Reworking a helical minibinder against a SnoaL-like protein

The target was a SnoaL-like domain-containing protein from Bradyrhizobium, and the binder was a 94-residue helical miniprotein.

Target sequence: MSTELTEEVQTFFRAYCAAFETLDVEAIADCVAYPSHIVSDGDDVTLIAMSNRQECLAAMSRVVVLHRQLGAPSGRIHGLSIIALSPRLVQASLTMDVLDGTSSPLYDFQASYSLAKFSGAWRIVAIVHNQMPRLLRCIAQRQPGAT

Starting binder: RRRRGRSGRDRRRDRRARRERRQYIRVFRGYLKELKRLARRTGSKRFKTLARDVRQALREMRRYPSPSWFRYGKQYYRAFGRNVLRAIEEERRR

The two are predicted to dock like this:
Amino acid sequence: MSTELTEEVQTFFRAYCAAFETLDVEAIADCVAYPSHIVSDGDDVTLIAMSNRQECLAAMSRVVVLHRQLGAPSGRIHGLSIIALSPRLVQASLTMDVLDGTSSPLYDFQASYSLAKFSGAWRIVAIVHNQMPRLLRCIAQRQPGAT
Amino acid sequence: RRRRGRSGRDRRRDRRARRERRQYIRVFRGYLKELKRLARRTGSKRFKTLARDVRQALREMRRYPSPSWFRYGKQYYRAFGRNVLRAIEEERRR
Repeated sequence: MSTELTEEVQTFFRAYCAAFETLDVEAIADCVAYPSHIVSDGDDVTLIAMSNRQECLAAMSRVVVLHRQLGAPSGRIHGLSIIALSPRLVQASLTMDVLDGTSSPLYDFQASYSLAKFSGAWRIVAIVHNQMPRLLRCIAQRQPGAT
Repeated sequence: RRRRGRSGRDRRRDRRARRERRQYIRVFRGYLKELKRLARRTGSKRFKTLARDVRQALREMRRYPSPSWFRYGKQYYRAFGRNVLRAIEEERRR
């Protein structure tokens, strides 16, 4: 896999992570192509299709609302694994550490992303993640008055 | 030739999700009313922010009524709702 491809994918994820850190659902949606889908695990496996930008805004707002309650935590990516299927198609897997304002861990999760390059821009076409039970455990363990 | 339909289990799961969605909407409308009252009484940005986020959740549940969309969002709404309720209860004790 080329150094240029790896750097492009890393740059993409820095922008994606920054969008969550600023609680900017519009910036998150700019990283996504349509149609796309999210597979998530929790009480059950859930699958939603995002047919357009508005559906993505709705789906991502769920996380953004809870991250606001956590004080707009930062993200740190590690364990990034990139498998290039072609110059414009990659599978990327990572661990995201979600950190508070002192860089102490709040929770972590694993996610895998299918990325495609459209007219020079990388976009997400599929997300598979275990974020939901991790975030919900974090929210439940923190007392509502802790801020 | 028969068209393939969803299983009986799938239909029951979908009916449950639709019932739960309606219940969550009712509960969140109640939260919104109380949060707006508390925001007016206290001037608190916290209650104004919570009210905005509850209003957003209500818009999402109304706009995307399908069982799969509700099941995806349900655990997030439940966790958020618990925190909203706790904030309301804490203020009432003051």

The site centred on the target's helical stretch from Gln54 to Gln69, which carries Arg62 and Arg68. Nearby lay its strand residues Ile38 and Ile48, the loop residue Asp43, and a helical patch including Met132, Leu136 and Ile139. The binder faced this surface with its second and third helices.

All structures and binding effects here were computed, not measured. A script chose the replacements, and each mutant was built on the incumbent, the best design so far, and compared with it.

The first replacement was M61T, at a methionine in the binder's second helix with no steady target contact. According to the prediction, it made the binder worse at holding the target. Threonine made no steady contact either, so the interface offered little explanation, though a beta-branched residue may have suited the helix less well.

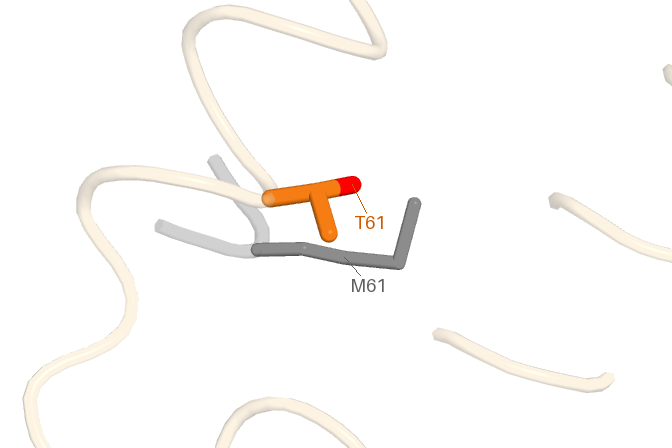
M61T, with no target residue close enough to draw; close-ups show the old side chain in gray, the new in orange and target residues in blue. Dashes in these pictures mark polar contacts in a single prediction; the text follows the consensus of the predictions, so the two can differ.

W69F changed a third-helix tryptophan that lay against the target's Ile48, Glu55, Ala58 and Ala59. Set against the incumbent, the mutant came out equivalent in the prediction. Phenylalanine kept only Ala58 of those partners, suggesting that the larger ring's reach was not essential. Tryptophan stayed.

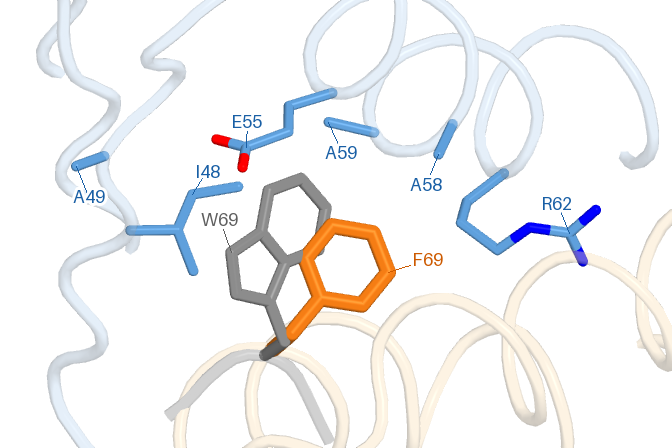
W69F beside target Ile48, Glu55, Ala58 and Ala59.

Next came E60D/Y76R/R86Y. Binder Glu60 had touched the target's Ala58, hydrogen-bonded to Ser61 and formed a salt bridge with Arg62. Binder Tyr76 had nestled among target Arg62, Val63, Leu66 and Met132, while Arg86 had no steady partner. This variant was expected to bind far less tightly, and it could not be placed reliably on the target. Putting a positive charge in a largely greasy pocket beside an arginine was a plausible cause, though it was not tested alone.

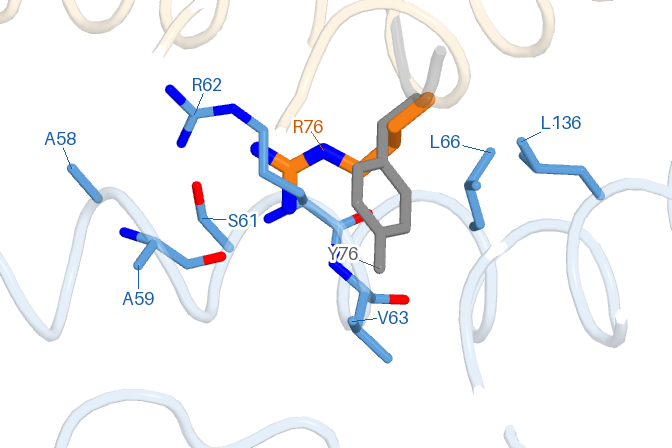
Y76R laid onto the earlier design's pose, near target Arg62, Val63 and Leu66.

Q75K replaced a third-helix glutamine resting against the target's Asp43, Met132 and Leu136. The prediction had the binder holding the target better, and this became the incumbent. Lysine formed a salt bridge with Asp43, displacing the one from binder Arg78, and still touched Leu136. It probably suited the spot by offering a charged tip to the acid and a hydrocarbon stem to the leucine.

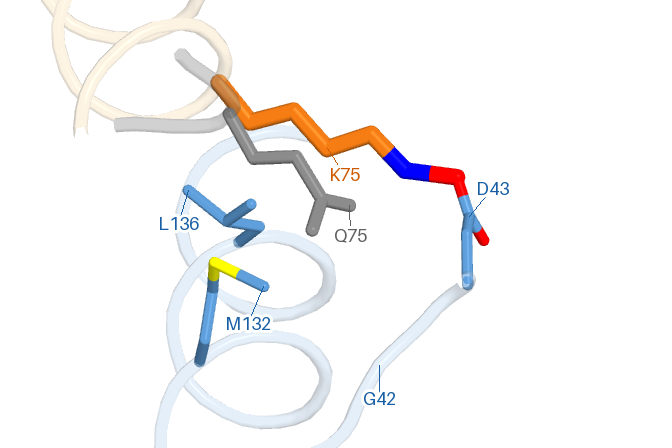
Q75K with target Asp43, Met132 and Leu136.

A57L/Y64F changed a second-helix alanine with no steady contact and a loop tyrosine that lay against target Glu55 and Ala58 and hydrogen-bonded to the backbone of Gln54. Computed binding was better than the incumbent's, and both replacements were kept. The new leucine reached target Val65, while phenylalanine kept the packing without the hydrogen bond. Extra hydrophobic contact may have helped, but the credit could not be divided.

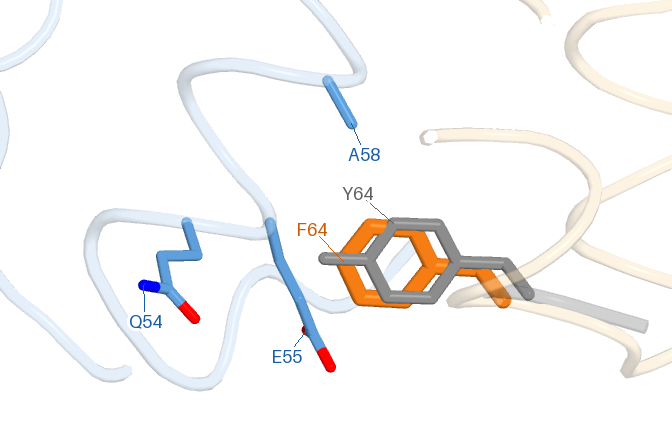
Y64F with target Gln54, Glu55 and Ala58.

In E60H/G73N, the binder's glutamate had been contacting target Ala58 and Ser61, and its third-helix glycine had only grazed target Arg62. The variant was expected to bind less tightly. Histidine kept Ala58 but lost the Ser61 hydrogen bond. Asparagine hydrogen-bonded to target Arg62, while binder Tyr77 lost its own bond to that residue, hinting at competition for the arginine.

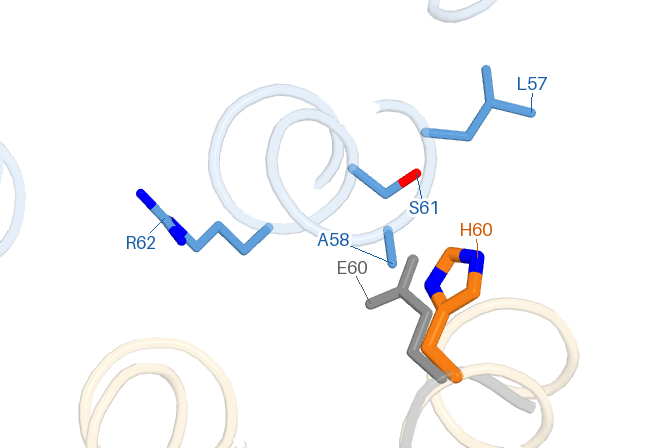
E60H with target Ala58, Ser61 and Arg62.

S68A/F80L/R82Y fell within the third helix. Binder Ser68 and Arg82 had merely brushed target Ile48 and Gln143 respectively, whereas Phe80 had covered target Val65, Leu66 and Gln69. According to the prediction, the binder became far worse at holding the target. Alanine and tyrosine stayed peripheral, and leucine lost Leu66. Poorer coverage of that hydrophobic patch was a reasonable suspect.

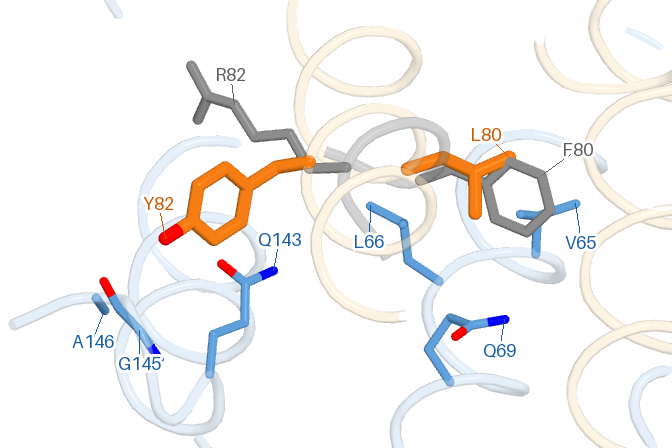
F80L and R82Y with target Val65, Leu66, Gln69 and Gln143.

S68A/W69F/G73N combined two lightly engaged positions, near target Ile48 and Arg62, with the tryptophan that now touched target Ile48, Glu55, Ala58 and Arg62. Against the incumbent, its computed binding was far worse. Phenylalanine again kept only Ala58, asparagine pressed against target Arg62, and binder Tyr77 again lost its hydrogen bond. Since W69F had been neutral earlier, suspicion fell more on the other two replacements.

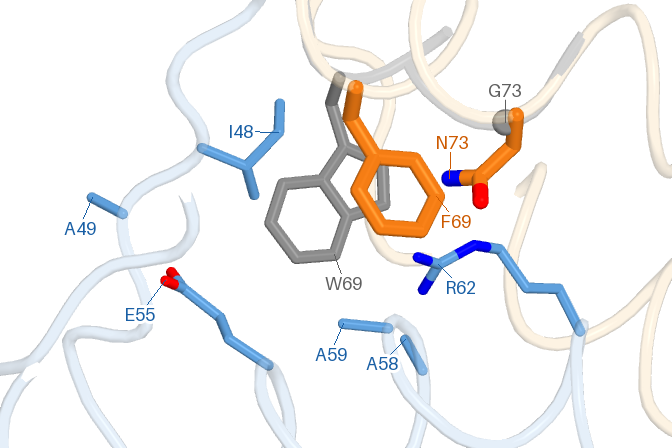
W69F and G73N with target Ile48, Glu55, Ala58 and Arg62.

G73N then appeared alone, at the glycine that skimmed target Arg62. This variant was expected to bind far less tightly than the incumbent. Asparagine gained a hydrogen bond to the arginine, but binder Tyr77 lost one, and binder Trp69 lost contact with target Glu55 and Arg62. With these neighbours, a side chain at position 73 probably crowded the arginine's surroundings. A new hydrogen bond can cost more than it brings.

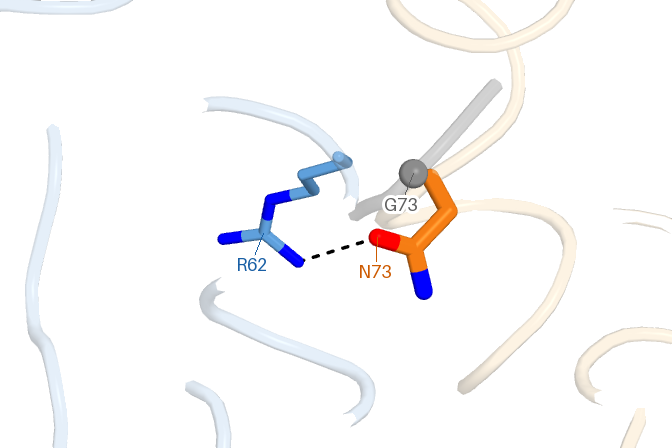
G73N beside target Arg62.

R63K/Y77D/R86Q changed three contacting binder residues. Arg63 had hydrogen-bonded to target Gln54, Tyr77 had leaned on and hydrogen-bonded to target Arg62, and Arg86 had touched target Gln143 and Pro144. The prediction made this binder better at holding the target, so all three were carried forward. Aspartate formed a salt bridge with Arg62, while lysine scarcely reached Gln54 and glutamine kept only Pro144. Binder Tyr76 also picked up target Leu135. The new charge pair looked the likeliest contributor.

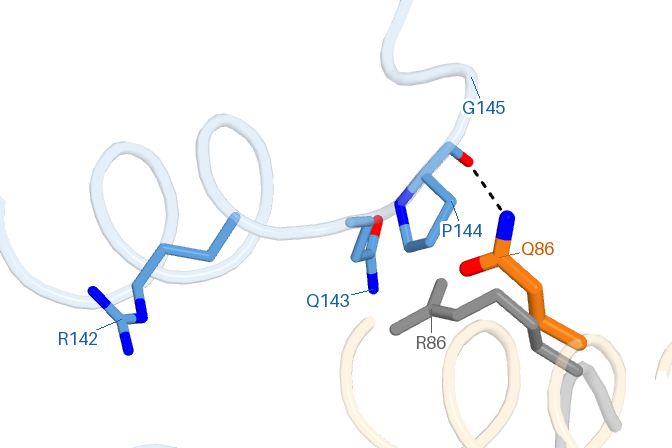
R86Q with target Gln143 and Pro144.

A17S altered a first-helix alanine with no steady target contact. The computed comparison put it level with the incumbent. Serine found no partner either, as might be expected away from the interface, and it was not kept.

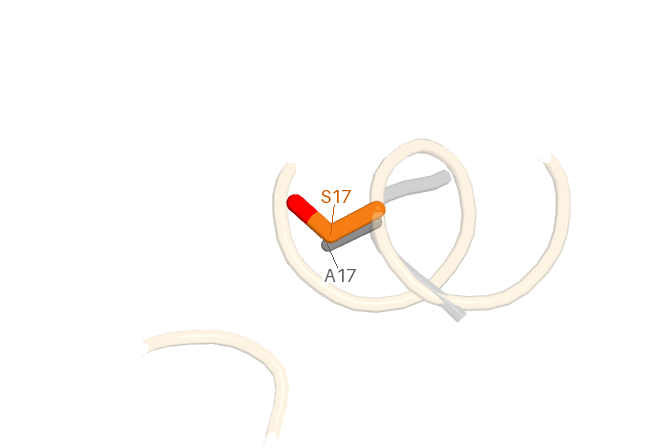
A17S, with no target residue close enough to draw.

D77Y/R92A replaced the aspartate paired with target Arg62 and a binder arginine that had no steady contact. The variant was expected to bind less tightly. Tyrosine recovered its hydrogen bond to Arg62, but the salt bridges from binder positions 77 and 60 both disappeared. As the new alanine made no steady contact, this near-reversal supported an acid at 77, without quite isolating it.

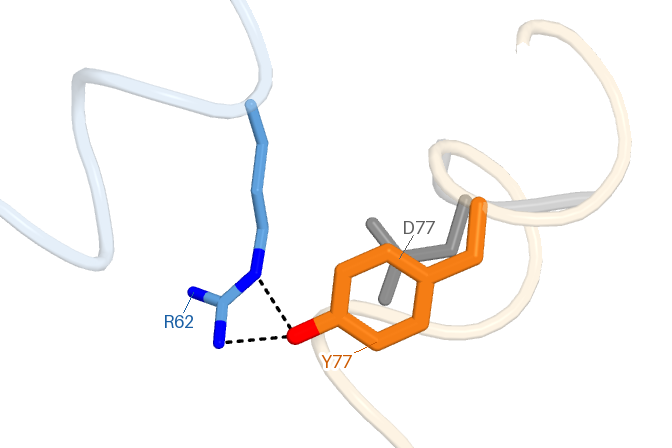
D77Y beside target Arg62.

In Y72F/F80L/Q86D, binder Tyr72 had sat against target Ile48 and Ala59, Phe80 against Val65, Leu66 and Gln69, and Gln86 against Pro144. According to the prediction, the binder's hold became far worse. The ring at 72 kept its partners, but leucine only skimmed the patch Phe80 had covered, and aspartate made no steady contact. This was another large loss involving F80L, again with other replacements clouding the blame.

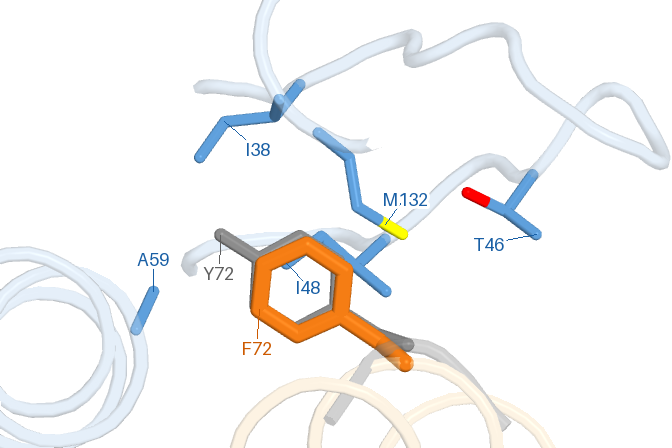
Y72F with target Ile38, Ile48 and Ala59.

D53P/Y72F/D77R changed that same tyrosine and two binder acids. Asp53 had touched target Val65 and paired with Arg68, and Asp77 had paired with target Arg62. Computed binding fell far below the incumbent's, and no trustworthy binding arrangement emerged. Proline could have disrupted the second helix, and arginine at 77 would have faced a like charge. Either might explain the result without involving Y72F.

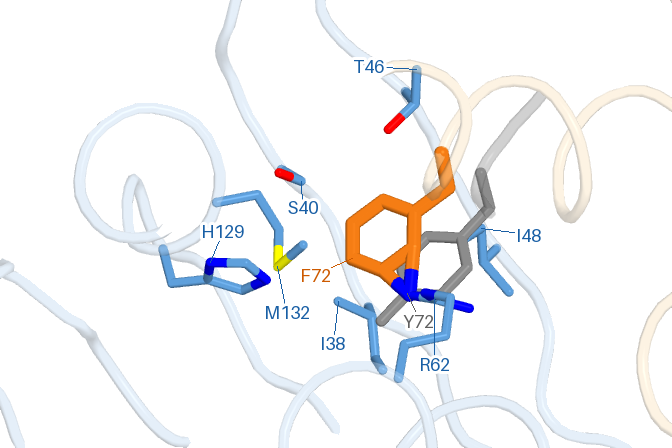
Y72F with target Ile38, Ile48 and Arg62.

R52H/Y72L/Q86Y replaced a binder arginine lying near the like-charged target Arg68, the tyrosine on target Ile48 and Ala59, and the glutamine on target Pro144. This variant was expected to bind far less tightly. Its position on the target was too uncertain for contacts to explain why. Tyrosine at 86 had featured in an earlier large loss, but never alone.

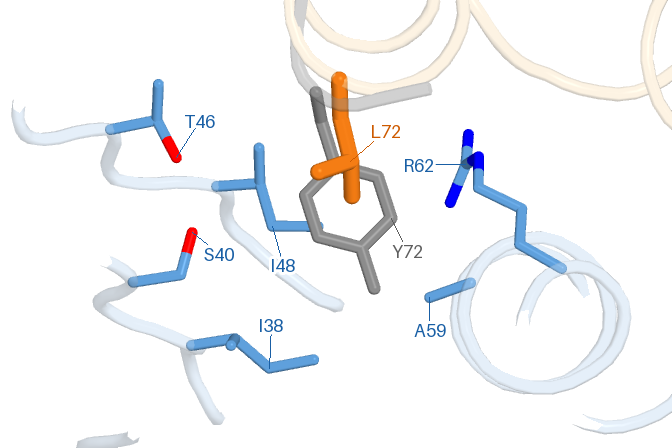
Y72L with target Ile38, Ile48 and Ala59.

Y72A/G73N altered neighbouring binder residues, the tyrosine touching target Ile48 and Ala59 and the glycine at the edge of target Arg62. The prediction left the binder no better or worse at holding the target, and the incumbent stayed. Alanine touched target Thr46 and Ile48, and asparagine rested against Arg62. So a ring at 72 was not indispensable, and the penalty for G73N depended on context. Removing the ring may have made room, or Asp77, now in place of tyrosine, may have tolerated the newcomer better.

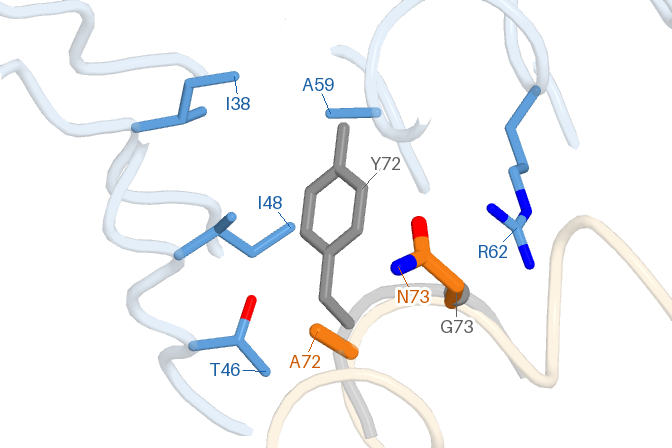
Y72A and G73N with target Thr46, Ile48, Ala59 and Arg62.

In D10E/E60H/N83I, binder Asp10 had no steady partner, Glu60 had engaged target Ala58, Ser61 and Arg62, and Asn83 had hydrogen-bonded to target Gln69 and Gln143. Predicted binding was better, and the mutant became the incumbent. Glu10 stayed out of contact, and histidine kept Ala58 and the Ser61 hydrogen bond while giving up the salt bridge. Isoleucine settled against target Gln69 and Ile139, and this hydrophobic contact may have outweighed the lost polar ones. The earlier loss with E60H probably owed more to its companion, G73N.

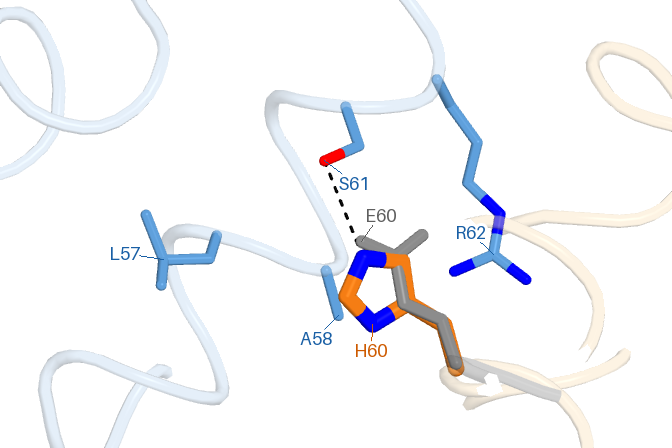
E60H with target Ala58, Ser61 and Arg62.

Q56D/R82V replaced a second-helix glutamine that now hydrogen-bonded to target Ser61 and an arginine that just brushed target Gln143. The variant was expected to bind about as well as the incumbent, and it was not adopted. Neither new residue made a steady contact, suggesting that the old contacts had contributed little.

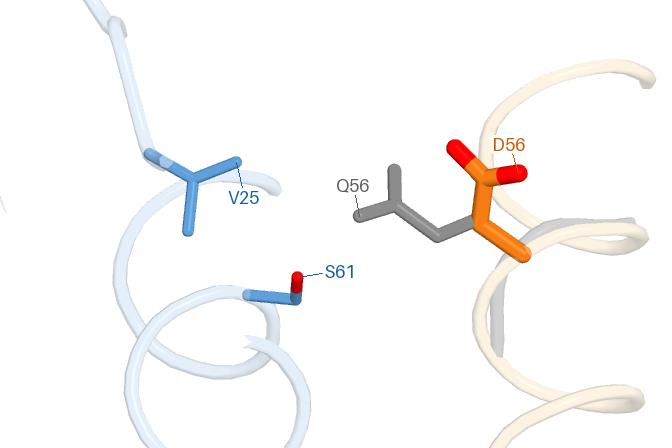
Q56D with target Val25 and Ser61.

The best design overall was therefore the incumbent carrying D10E/A57L/E60H/R63K/Y64F/Q75K/Y77D/N83I/R86Q. It was predicted to bind far better than the starting design, with a confidently modelled interface.

Final binder: RRRRGRSGRERRRDRRARRERRQYIRVFRGYLKELKRLARRTGSKRFKTLARDVRQLLRHMRKFPSPSWFRYGKKYDRAFGRIVLQAIEEERRR

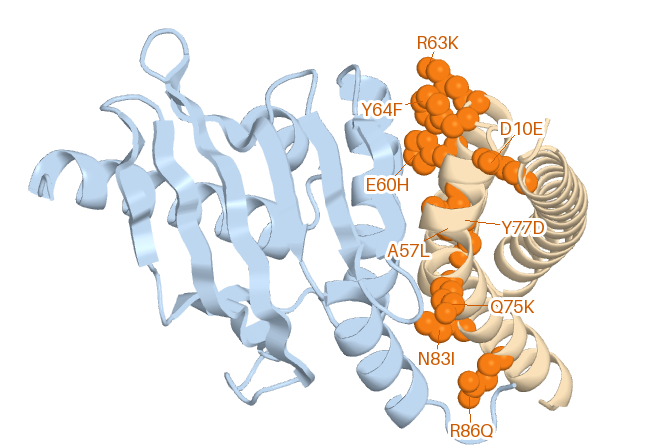
The final complex, with the target in pale blue, the binder in pale orange and side chains that differ from the start as orange spheres.

The predictions favored a binder that answered the target's charges: lysine at 75 for target Asp43, aspartate at 77 for target Arg62, and a retained aspartate at 53 for target Arg68. Of these, only Lys75 was tested alone.

Between those charges, the favored design supplied hydrophobic bulk. Binder Tyr76 filled the pocket around target Val63, Leu66, Met132 and Leu135, and Phe80 covered target Val65 and Leu66. Binder Leu57 lay along target Arg62, and Ile83 reached target Ile139. Rings at binder positions 64, 69 and 72 covered the surface around target Ile48, Ala58 and Ala59, though 69 accepted phenylalanine and 72 accepted alanine alongside G73N. At 60, either glutamate or histidine could hydrogen-bond to target Ser61.

The predictions argued against asparagine at binder position 73 while tyrosines occupied 72 and 77, and against threonine at 61. More tentatively, since each came with other replacements, they disfavored arginine at 76 or 77 facing target Arg62, proline at 53, and shrinking Phe80 to leucine.